# Shaping an antibody against arsenate reductase

A phenylalanine stood out at this site, its aromatic ring set on a strand among charged and aliphatic side chains. It belonged to our target, arsenate reductase from Flavobacteriales, and facing it was an antibody Fv. Every structure and binding change here came from computation, and none was measured.

The target sequence: MIKVLHNNACSKSRAILEHLDENNVHFEIIDFIENPLSETELRTVVKKLNTDVKDLIRKNDPLFREKYCDKEYTEDEWIKILLESPSLMQRPILIKGSVAMIGRPIENVRFFIEK

The starting antibody: VH: EVQLVESGGGLVQPGGSLRLSCAASGFTFSDFSMNWVRQAPGKGLEWVGEIENFIDVITTHYAESVKGRFTISRDDSKNSLYLQMNSLKTEDTAVYYCARLPNYNVTRLSPGLRETPWGQGTTVTVSS VL: DIVMTQTPLSLSVTPGQPASISCKSSQSLLNSNGKNALNWVLQKPGQSPQRLIYEASNRDSGVPDRFSGSGSGTDFTLKISRVEAEDVGVYYCMQYKTLPTFGQGTKLEIK

Backbone model:
């Protein structure tokens, strides 16, 4: 089963869900904006993504541009920022067992599902 | 076929302890939150608690009436759910069901995963 | 916690007649995806509970089309267009917008 961290307002996630359905992949959609992740859960997602936390930030978000874009933060500081402001996190995120990926571009999603 | 089978019910005195088990089959147990629900004689259904395995993070939640006395655990390698009940009261007398209920943070689920199976229940009687 | 209130708590119905059960929640059950986090569950005499309706309005596999669920937000209804003897039992609404809670139950009996 693939777990998808998503906010229903994102049109890009709709295409991924259609692709999962078309390939008969079992999935569930987790709304992490309405039901925020715990710190332990967020750190686990970062570990599965195998990425720096700063690369998880939506750089086109007005809050990022207003408060965070001209400053440097540690990994732990970025975690705290994401816990306080979940809307800053990149989405969708696909999680399959011990690995995860950011759900763009769609070409990469196809390889992730097929593995 | 999806199945849940409870065991471990019995007669116990007030202040005693009892451990219930639930054996699951027919689905990937580790993918789902599991729940205990009870029904006192002649009464309605009462949610007891849940144990979630979300992305390898284990979380439990309990109804206020059992918090501090009951502990839910799971062994995903054995497809098993457990309820440890301590400091039992006569009010805990009920049929106890294990169930796969919908996860409250899931807004969409693929059609093949929508089942919400219930076990047949195991009876706990707390009486002196 | 979200409080679920069912009315009536008991129904006695002549076979072939309709039945209607109301369920009200203390908070909206509508999710961001436009679906309601509400199930209807039937417990037949001597049996464990079984789901009839999911997401307020969708019948489970094998549930007769005389059963229908409707409503949104805080107000939900289960209707049986023509009650049959096999429909006896206790009907519960259950919310899963938060940690699960059940209505008090509605006992359906044949007159």
């Amino acid at each position: 089963m693939i777990k998808v961290l998503h906010n229903n307002a994102c049109s890009k996630s709709r295409a991924i869900l259609e692709h999962l359905d078309e390939n008969n992949v079992h999935f569930e959609i987790i709304d992490f904006i309405e039901n925020p992740l715990s710190e332990t859960e967020l750190r686990t997602v970062v570990k599965k993504l195998n990425t720096d936390v700063k690369d998880l930030i939506r750089k086109n978000d007005p809050l990022f541009r207003e408060k965070y874009c001209d400053k440097e933060y540690t990994e732990d500081e970025w975690i705290k920022i994401l816990l306080e402001s979940p809307s800053l996190m990149q989405r969708p995120i696909l999680i399959k067992g011990s690995v995860a990926m950011i759900g763009r571009p769609i070409e990469n999603v196809r390889f992730f599902i097929e593995k | 076929e999806v199945q849940l089978v409870e065991s471990g019910g019995g007669l116990v005195q007030p202040g005693g302890s009892l451990r219930l088990s639930c054996a699951a089959s027919g689905f990937t147990f580790s993918d789902f939150s599991m729940n205990w629900v009870r029904q006192a004689p002649g009464k309605g259904l009462e949610w007891v608690g849940e144990i979630e395995n979300f992305i390898d993070v284990i979380t439990t939640h309990y109804a206020e009436s059992v918090k501090g006395r009951f502990t839910i655990s799971r062994d995903d390698s054995k497809n098993s759910l457990y309820l440890q009940m301590n400091s039992l009261k006569t009010e805990d007398t009920a049929v106890y069901y294990c169930a796969r209920l919908p996860n409250y943070n899931v807004t969409r689920l693929s059609p093949g995963l929508r089942e919400t199976p219930w076990g047949q229940g195991t009876t706990v009687t707390v009486s002196s | 916690d979200i409080v679920m209130t069912q009315t009536p708590l008991s129904l006695s119905v002549t076979p072939g007649q309709p039945a209607s059960i109301s369920c009200k929640s203390s908070q909206s059950l509508l999710n961001s995806n436009g679906k309601n986090a509400l199930n209807w569950v039937l417990q037949k005499p001597g049996q464990s509970p079984q789901r009839l309706i999911y997401e307020a309005s969708n019948r489970d596999s094998g549930v007769p089309d005389r059963f229908s669920g409707s409503g949104s937000g805080t107000d939900f209804t289960l209707k049986i267009s023509r009650v049959e003897a096999e429909d006896v039992g206790v009907y519960y609404c259950m919310q899963y917008k938060t940690l699960p809670t059940f209505g008090q139950g509605t006992k359906l009996e044949i007159k």

Residues are numbered sequentially along each chain, with no antibody numbering scheme. Each trial was compared with the best design so far, which we will call the working design.

## 1. Heavy-chain Phe54Trp and Leu113Trp

Heavy-chain Phe54, in CDR-H2, lay against the target's Lys3, Ile30, Leu37 and Glu41, while Leu113, in CDR-H3, touched target Met1 and His26. With tryptophan at both positions, the prediction was a worse binder, and neither mutation was kept.

Trp54 added a contact with target Leu5, and Trp113 a hydrogen bond to His26. However, heavy-chain Asn105 and light-chain Ser32 lost their hydrogen bonds to target Asp31, so the extra bulk may have unsettled the fit elsewhere.

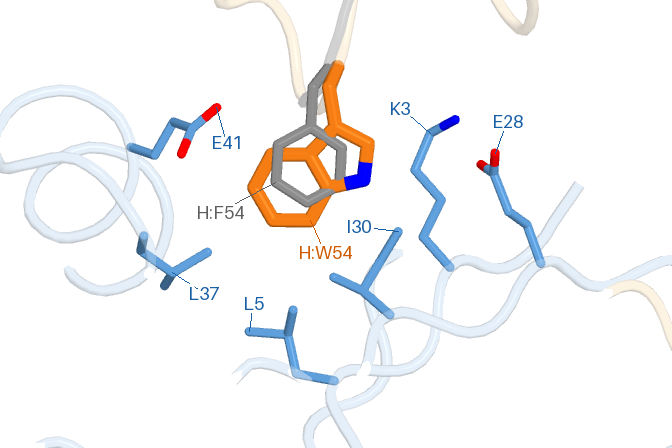
Heavy-chain Phe54Trp, with the old side chain gray, the new one orange, and target residues including Lys3, Leu5 and Ile30 blue. Here and below, any dashes link polar atoms that lie close in one sampled model; the text goes by what most predictions agree on, which may be fewer bonds.

## 2. Heavy-chain Asp31Val and Asp56Tyr

Heavy-chain Asp31, in CDR-H1, touched target Met1 and made a backbone hydrogen bond to Lys3. Asp56, in CDR-H2, formed a salt bridge with target Lys48. If both mutations were made, the antibody was expected to bind far worse, so the working design stood.

The variant could not be placed reliably on the target. Removing the salt bridge was a plausible cause, though this trial could not separate the two mutations.

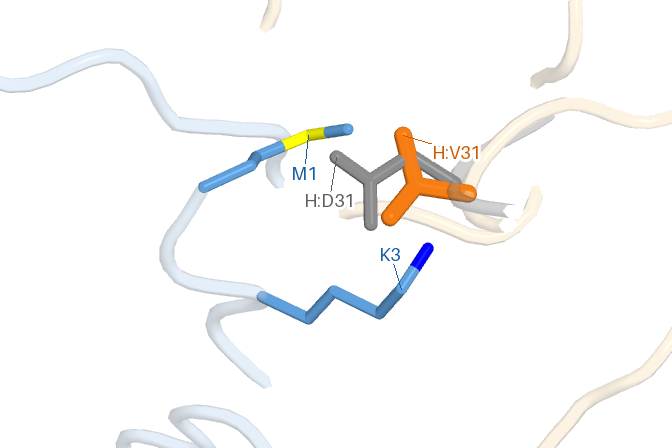
Heavy-chain Asp31Val, laid onto the earlier design's pose beside target Met1 and Lys3.

## 3. Heavy-chain Leu109Tyr

Leu109, in CDR-H3, rested against target Glu28. Tyrosine made essentially no difference to predicted complex formation and was not kept.

The ring touched the same glutamate, while contacts elsewhere came and went. Apparently a larger side chain had little to add here.

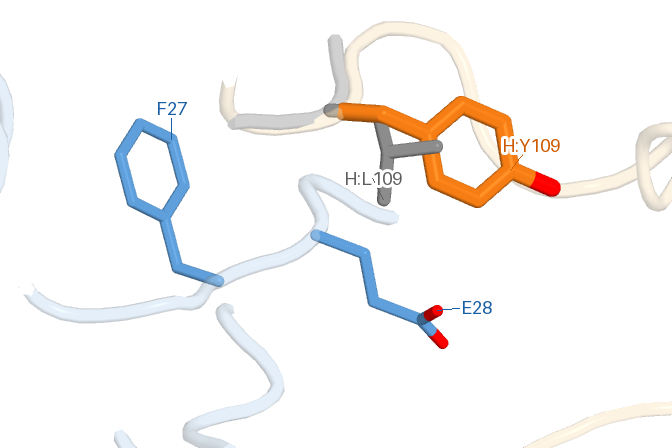
Heavy-chain Leu109Tyr beside target Phe27 and Glu28.

## 4. Heavy-chain Val106Tyr

Val106, in the same loop, also touched target Glu28. The Val106Tyr mutation severely compromised predicted affinity, and valine stayed.

No dependable binding arrangement emerged. Perhaps the ring could not fit between heavy-chain residues 105 and 107, both held to the target by backbone hydrogen bonds. Notice that two positions touching the same glutamate responded very differently to tyrosine.

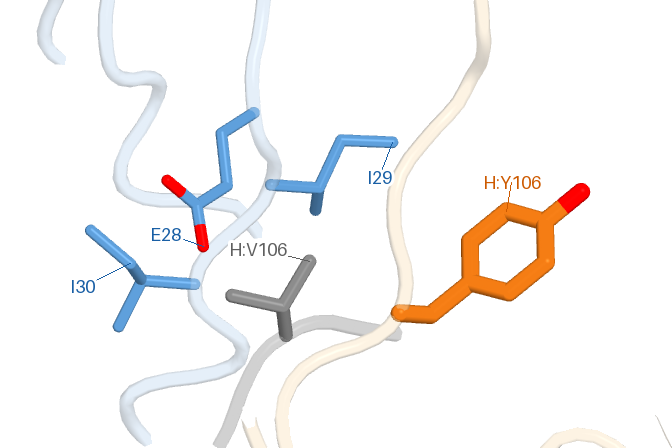
Heavy-chain Val106Tyr with target Glu28, Ile29 and Ile30.

## 5. Heavy-chain Asn53Thr

Asn53, in CDR-H2, had no consistent contact with the target. By the computation, threonine was probably a neutral change, and it was left behind.

Thr53 found no steady partner either, which likely explained the indifference, although neighbouring Phe54 now reached target Leu5.

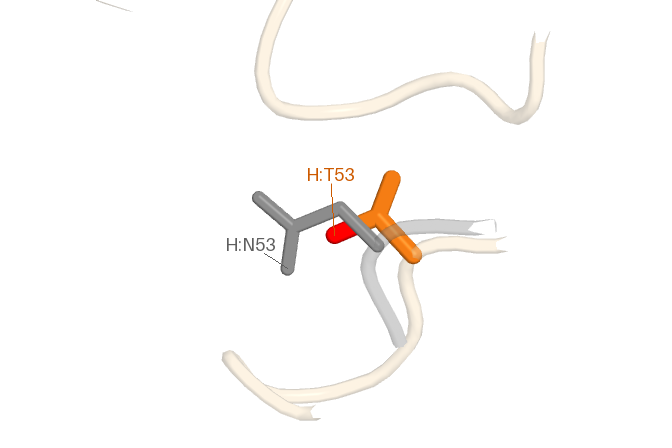
Heavy-chain Asn53Thr, with no target residue near enough to be drawn.

## 6. Heavy-chain Ile55Arg and light-chain Asn33Asp

Heavy-chain Ile55, in CDR-H2, sat against target Glu41, Thr44 and Ile95, and light-chain Asn33, in CDR-L1, touched target Asn8. With these mutations, the antibody was predicted to bind far worse, and both were dropped.

The modelled complex was too uncertain to read. Arginine may have forced a charge into a partly hydrophobic spot, or aspartate may have been repelled by the target's acidic residues.

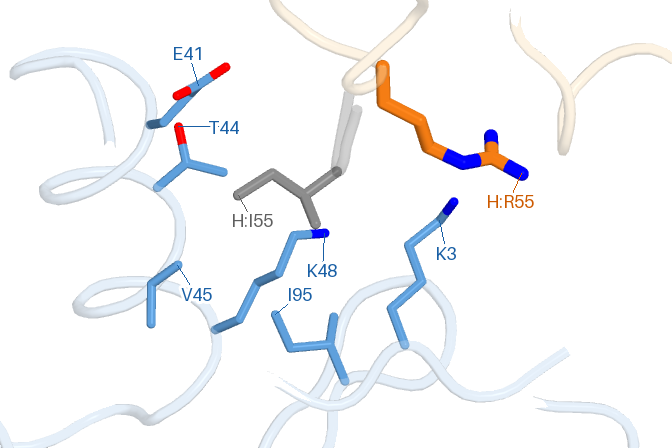
Heavy-chain Ile55Arg, laid onto the earlier design's pose near target Glu41, Thr44, Val45, Lys48 and Ile95.

## 7. Heavy-chain Phe54Leu and Arg108Gly

Recall that Phe54 touched target Lys3, Ile30, Leu37 and Glu41. Arg108, in CDR-H3, lay across target Phe27 and Ile29 and paired with the Ile29 backbone. The computed consequence for complex formation was a gain, and this became the working design.

Leu54 kept the Ile30 contact and made a backbone hydrogen bond to Lys3, as did heavy-chain Asn53, while heavy-chain Asp31 lost its own. Ile55 reached target Ile30 and Leu37, and Gly108 retained only the backbone bond. A smaller residue at 54 may have let CDR-H2 settle, but neither mutation was tested alone.

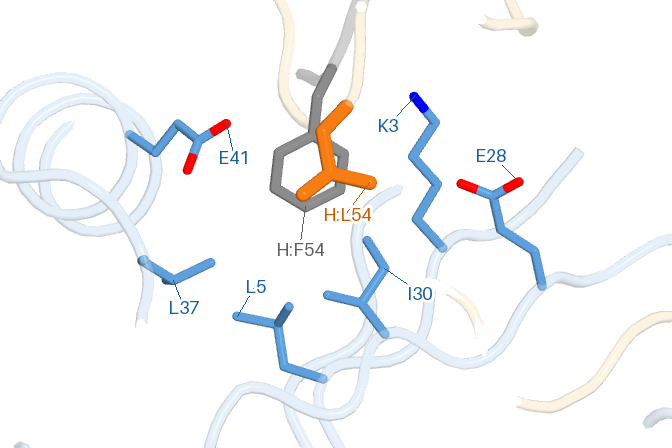
Heavy-chain Phe54Leu among target Lys3, Ile30, Leu37 and Glu41.

## 8. Heavy-chain Ser110Leu

Ser110, in CDR-H3, touched target His26 and Phe27, and both its backbone and its hydroxyl hydrogen-bonded to the Phe27 backbone. The Ser110Leu mutation sharply reduced modelled affinity, so serine remained.

Leucine touched Phe27 and Glu28 but made neither bond. A small polar side chain seemed necessary to hold the two backbones together.

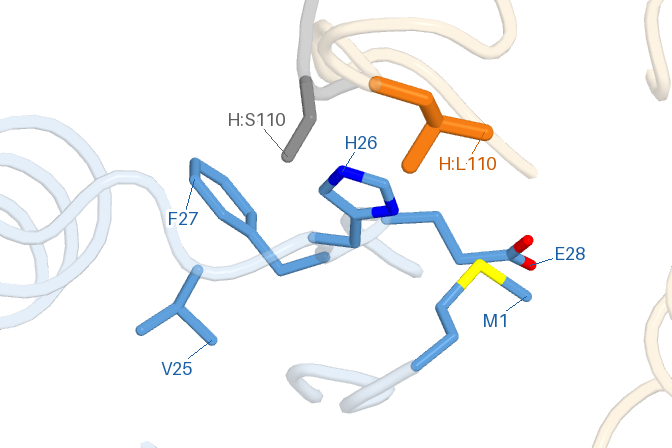
Heavy-chain Ser110Leu beside target His26, Phe27 and Glu28.

## 9. Heavy-chain Gly108Tyr

Gly108 offered only its backbone hydrogen bond to target Ile29. Tyrosine gave what was probably a better binder, according to the prediction, and joined the working design.

Tyr108 kept that bond and covered target Phe27 and Ile29. Arginine had touched these residues too, but an uncharged aromatic ring plausibly suited their hydrophobic surface better.

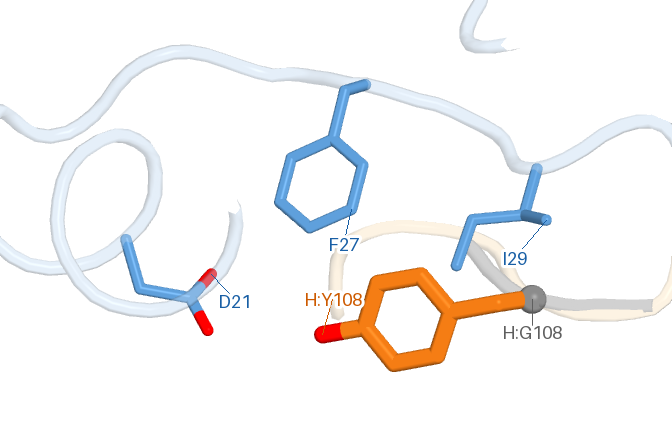
Heavy-chain Gly108Tyr with target Asp21, Phe27 and Ile29.

## 10. Heavy-chain Asn53Gln and Tyr104Leu

Asn53 now had its backbone hydrogen bond to target Lys3. Tyr104, in CDR-H3, touched target Asn35 and made a backbone hydrogen bond to it. If both were replaced, the antibody was expected to bind worse, so we carry neither mutation forward.

Gln53 only grazed Lys3, Leu104 touched Asn35 without the bond, and light-chain Lys97 lost a salt bridge to target Glu34. These polar losses could together explain the decline.

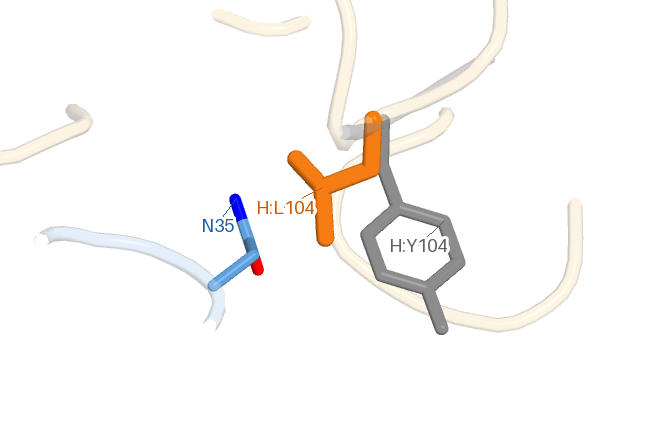
Heavy-chain Tyr104Leu beside target Asn35.

## 11. Heavy-chain Asn105Arg and Leu109Val

In CDR-H3, Asn105 paired backbone to backbone with target Asp31, and Leu109 touched target Glu28. The predicted effect on complex formation was a gain, and both mutations entered the working design.

Arg105 preserved the backbone bond, touched target Asn35 and formed a salt bridge with Glu41 on the target's helix. Val109 merely brushed Phe27 and Glu28, and heavy-chain Asp31 regained its bond to target Lys3. The new charge pair was an attractive explanation, though valine may have contributed.

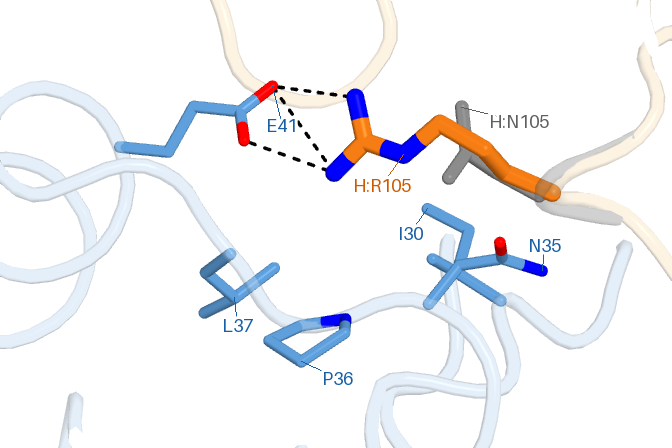
Heavy-chain Asn105Arg near target Ile30, Asn35, Leu37 and Glu41.

## 12. Light-chain Ser32Glu

Light-chain Ser32, in CDR-L1, hydrogen-bonded to target Asp31. The Ser32Glu mutation spared predicted affinity, and the working design was unchanged.

Glutamate gave up the bond and put a negative charge beside the aspartate. We might have expected a penalty, and the contacts did not explain its absence.

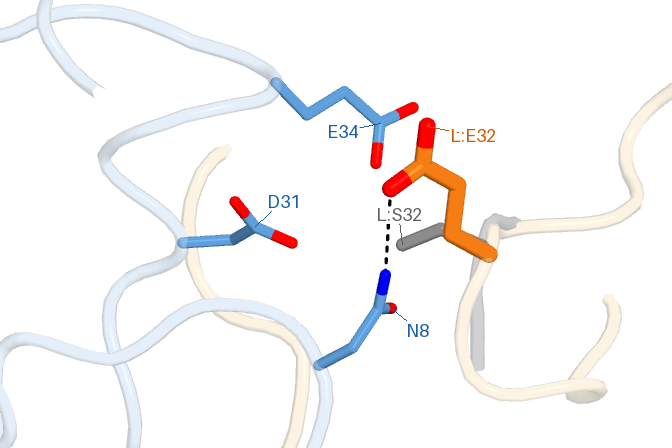
Light-chain Ser32Glu with target Asn8, Asp31 and Glu34.

## 13. Heavy-chain Asp31Leu

Heavy-chain Asp31 touched target Met1 and had its backbone hydrogen bond to Lys3. Leucine was computed to be a roughly neutral change and was not adopted.

Both contacts survived, suggesting that neither needed an acidic side chain.

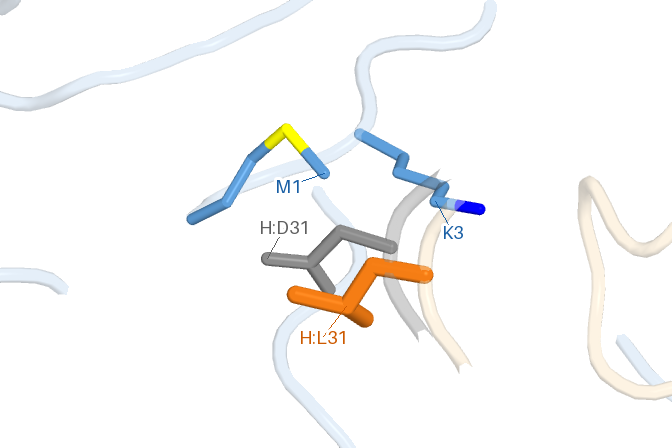
Heavy-chain Asp31Leu beside target Met1 and Lys3.

## 14. Heavy-chain Ile55Leu and Thr107Phe

Ile55 by now nestled against target Val45 and Ile95, while Thr107, in CDR-H3, paired with the backbone of target Ile29. With both mutations, the antibody was predicted to bind worse, and they were set aside.

Leu55 touched target Leu5, Leu37, Glu41 and Val45 but left Ile95. Phe107 kept the backbone bond and spread over target Asn7, Asn8, Ile29 and Asp31. Losing Ile95, or putting a ring among polar residues, may have outweighed the broader contact.

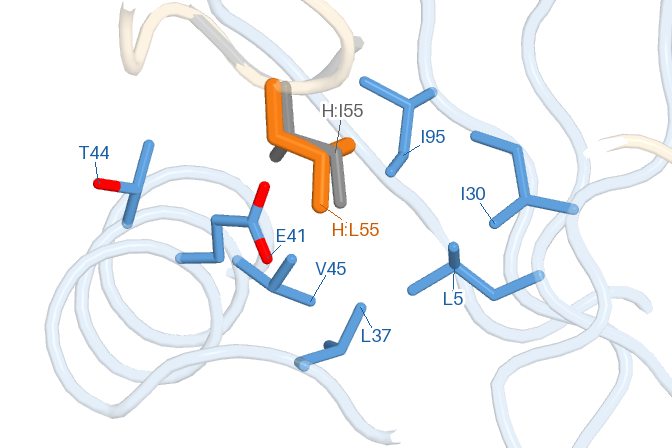
Heavy-chain Ile55Leu among target Leu5, Leu37, Glu41, Val45 and Ile95.

## 15. Heavy-chain Asp31Tyr and Arg105Tyr

Heavy-chain Asp31 still met target Met1 and Lys3, and Arg105 engaged target Asp31, Asn35 and Glu41. The two tyrosines brought a modelled loss in complex formation and were not retained.

Tyr31 preserved its position's contacts. Tyr105 kept the backbone bond and the Asn35 contact but lacked the salt bridge to Glu41, which seemed the likeliest cost.

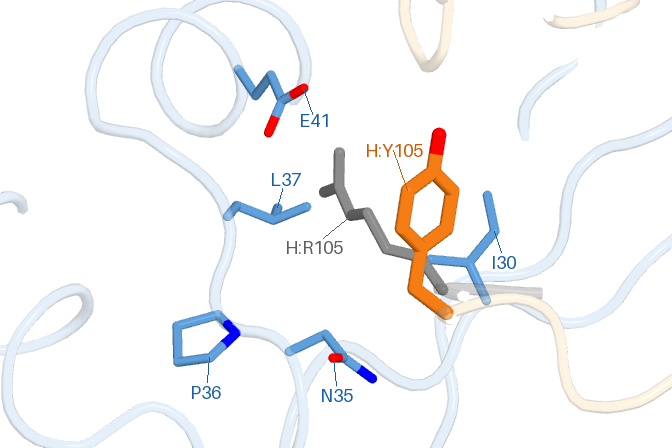
Heavy-chain Arg105Tyr near target Ile30, Asn35, Leu37 and Glu41.

## 16. Heavy-chain Asp31Tyr and Phe32Met

In CDR-H1, Asp31 contacted target Met1 and Lys3, while Phe32 scarcely reached Met1. These mutations left predicted affinity about the same, and the working design stood.

Tyr31 kept the Lys3 bond and Met32 took over the Met1 contact, with gains and losses elsewhere perhaps cancelling. Tolerance of Tyr31 here pointed toward Arg105Tyr as the liability in the previous trial.

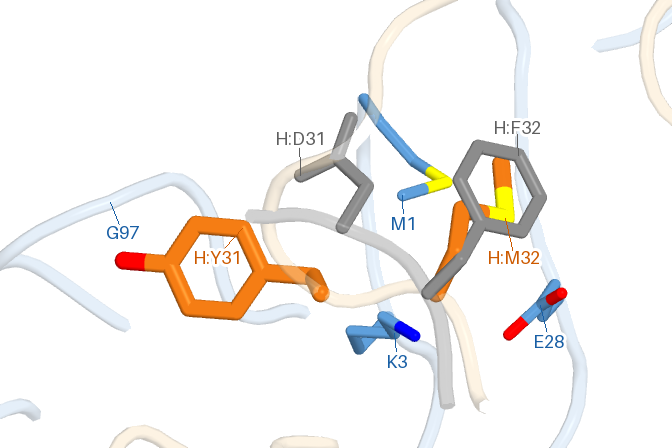
Heavy-chain Asp31Tyr and Phe32Met with target Met1, Lys3, Glu28 and Gly97.

## What this target wants from a binder

The best design overall came from trial 11 and was predicted to bind far better than the start. It differed by heavy-chain Phe54Leu, Asn105Arg, Arg108Tyr and Leu109Val.

Its sequence: VH: EVQLVESGGGLVQPGGSLRLSCAASGFTFSDFSMNWVRQAPGKGLEWVGEIENLIDVITTHYAESVKGRFTISRDDSKNSLYLQMNSLKTEDTAVYYCARLPNYRVTYVSPGLRETPWGQGTTVTVSS VL: DIVMTQTPLSLSVTPGQPASISCKSSQSLLNSNGKNALNWVLQKPGQSPQRLIYEASNRDSGVPDRFSGSGSGTDFTLKISRVEAEDVGVYYCMQYKTLPTFGQGTKLEIK

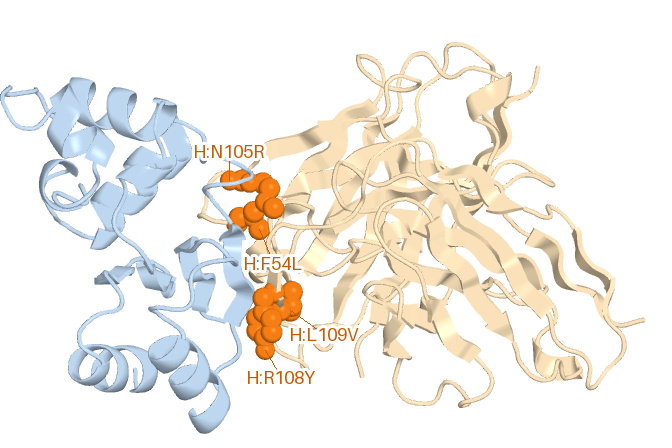
The whole final complex, with the target pale blue, the antibody pale orange and the side chains that differ from the start as orange spheres.

So what should we take away? The predictions favored a CDR-H3 running along the target's strand from Phe27 to Asp31, with backbone hydrogen bonds from heavy-chain positions 105, 107, 108 and 110. Along that loop, they favored a positive side chain at 105 to reach target Glu41, compact valine at 106, an aromatic ring at 108 over target Phe27 and Ile29, and serine's small hydroxyl at 110.

In CDR-H2, where the evidence for these positions came from paired mutations, they favored leucine at 54 against target Ile30, isoleucine at 55 against Val45 and Ile95, and aspartate at 56 opposite Lys48. Heavy-chain positions 31 and 109 and light-chain position 32 were more forgiving.

The predictions argued against bulk at heavy-chain 106 or 110 and, less directly, against a charge at 55 or giving up the salt bridges. Extra contact alone was a poor guide, and the favored designs kept the backbone pairing while matching each side chain to the surface beneath it.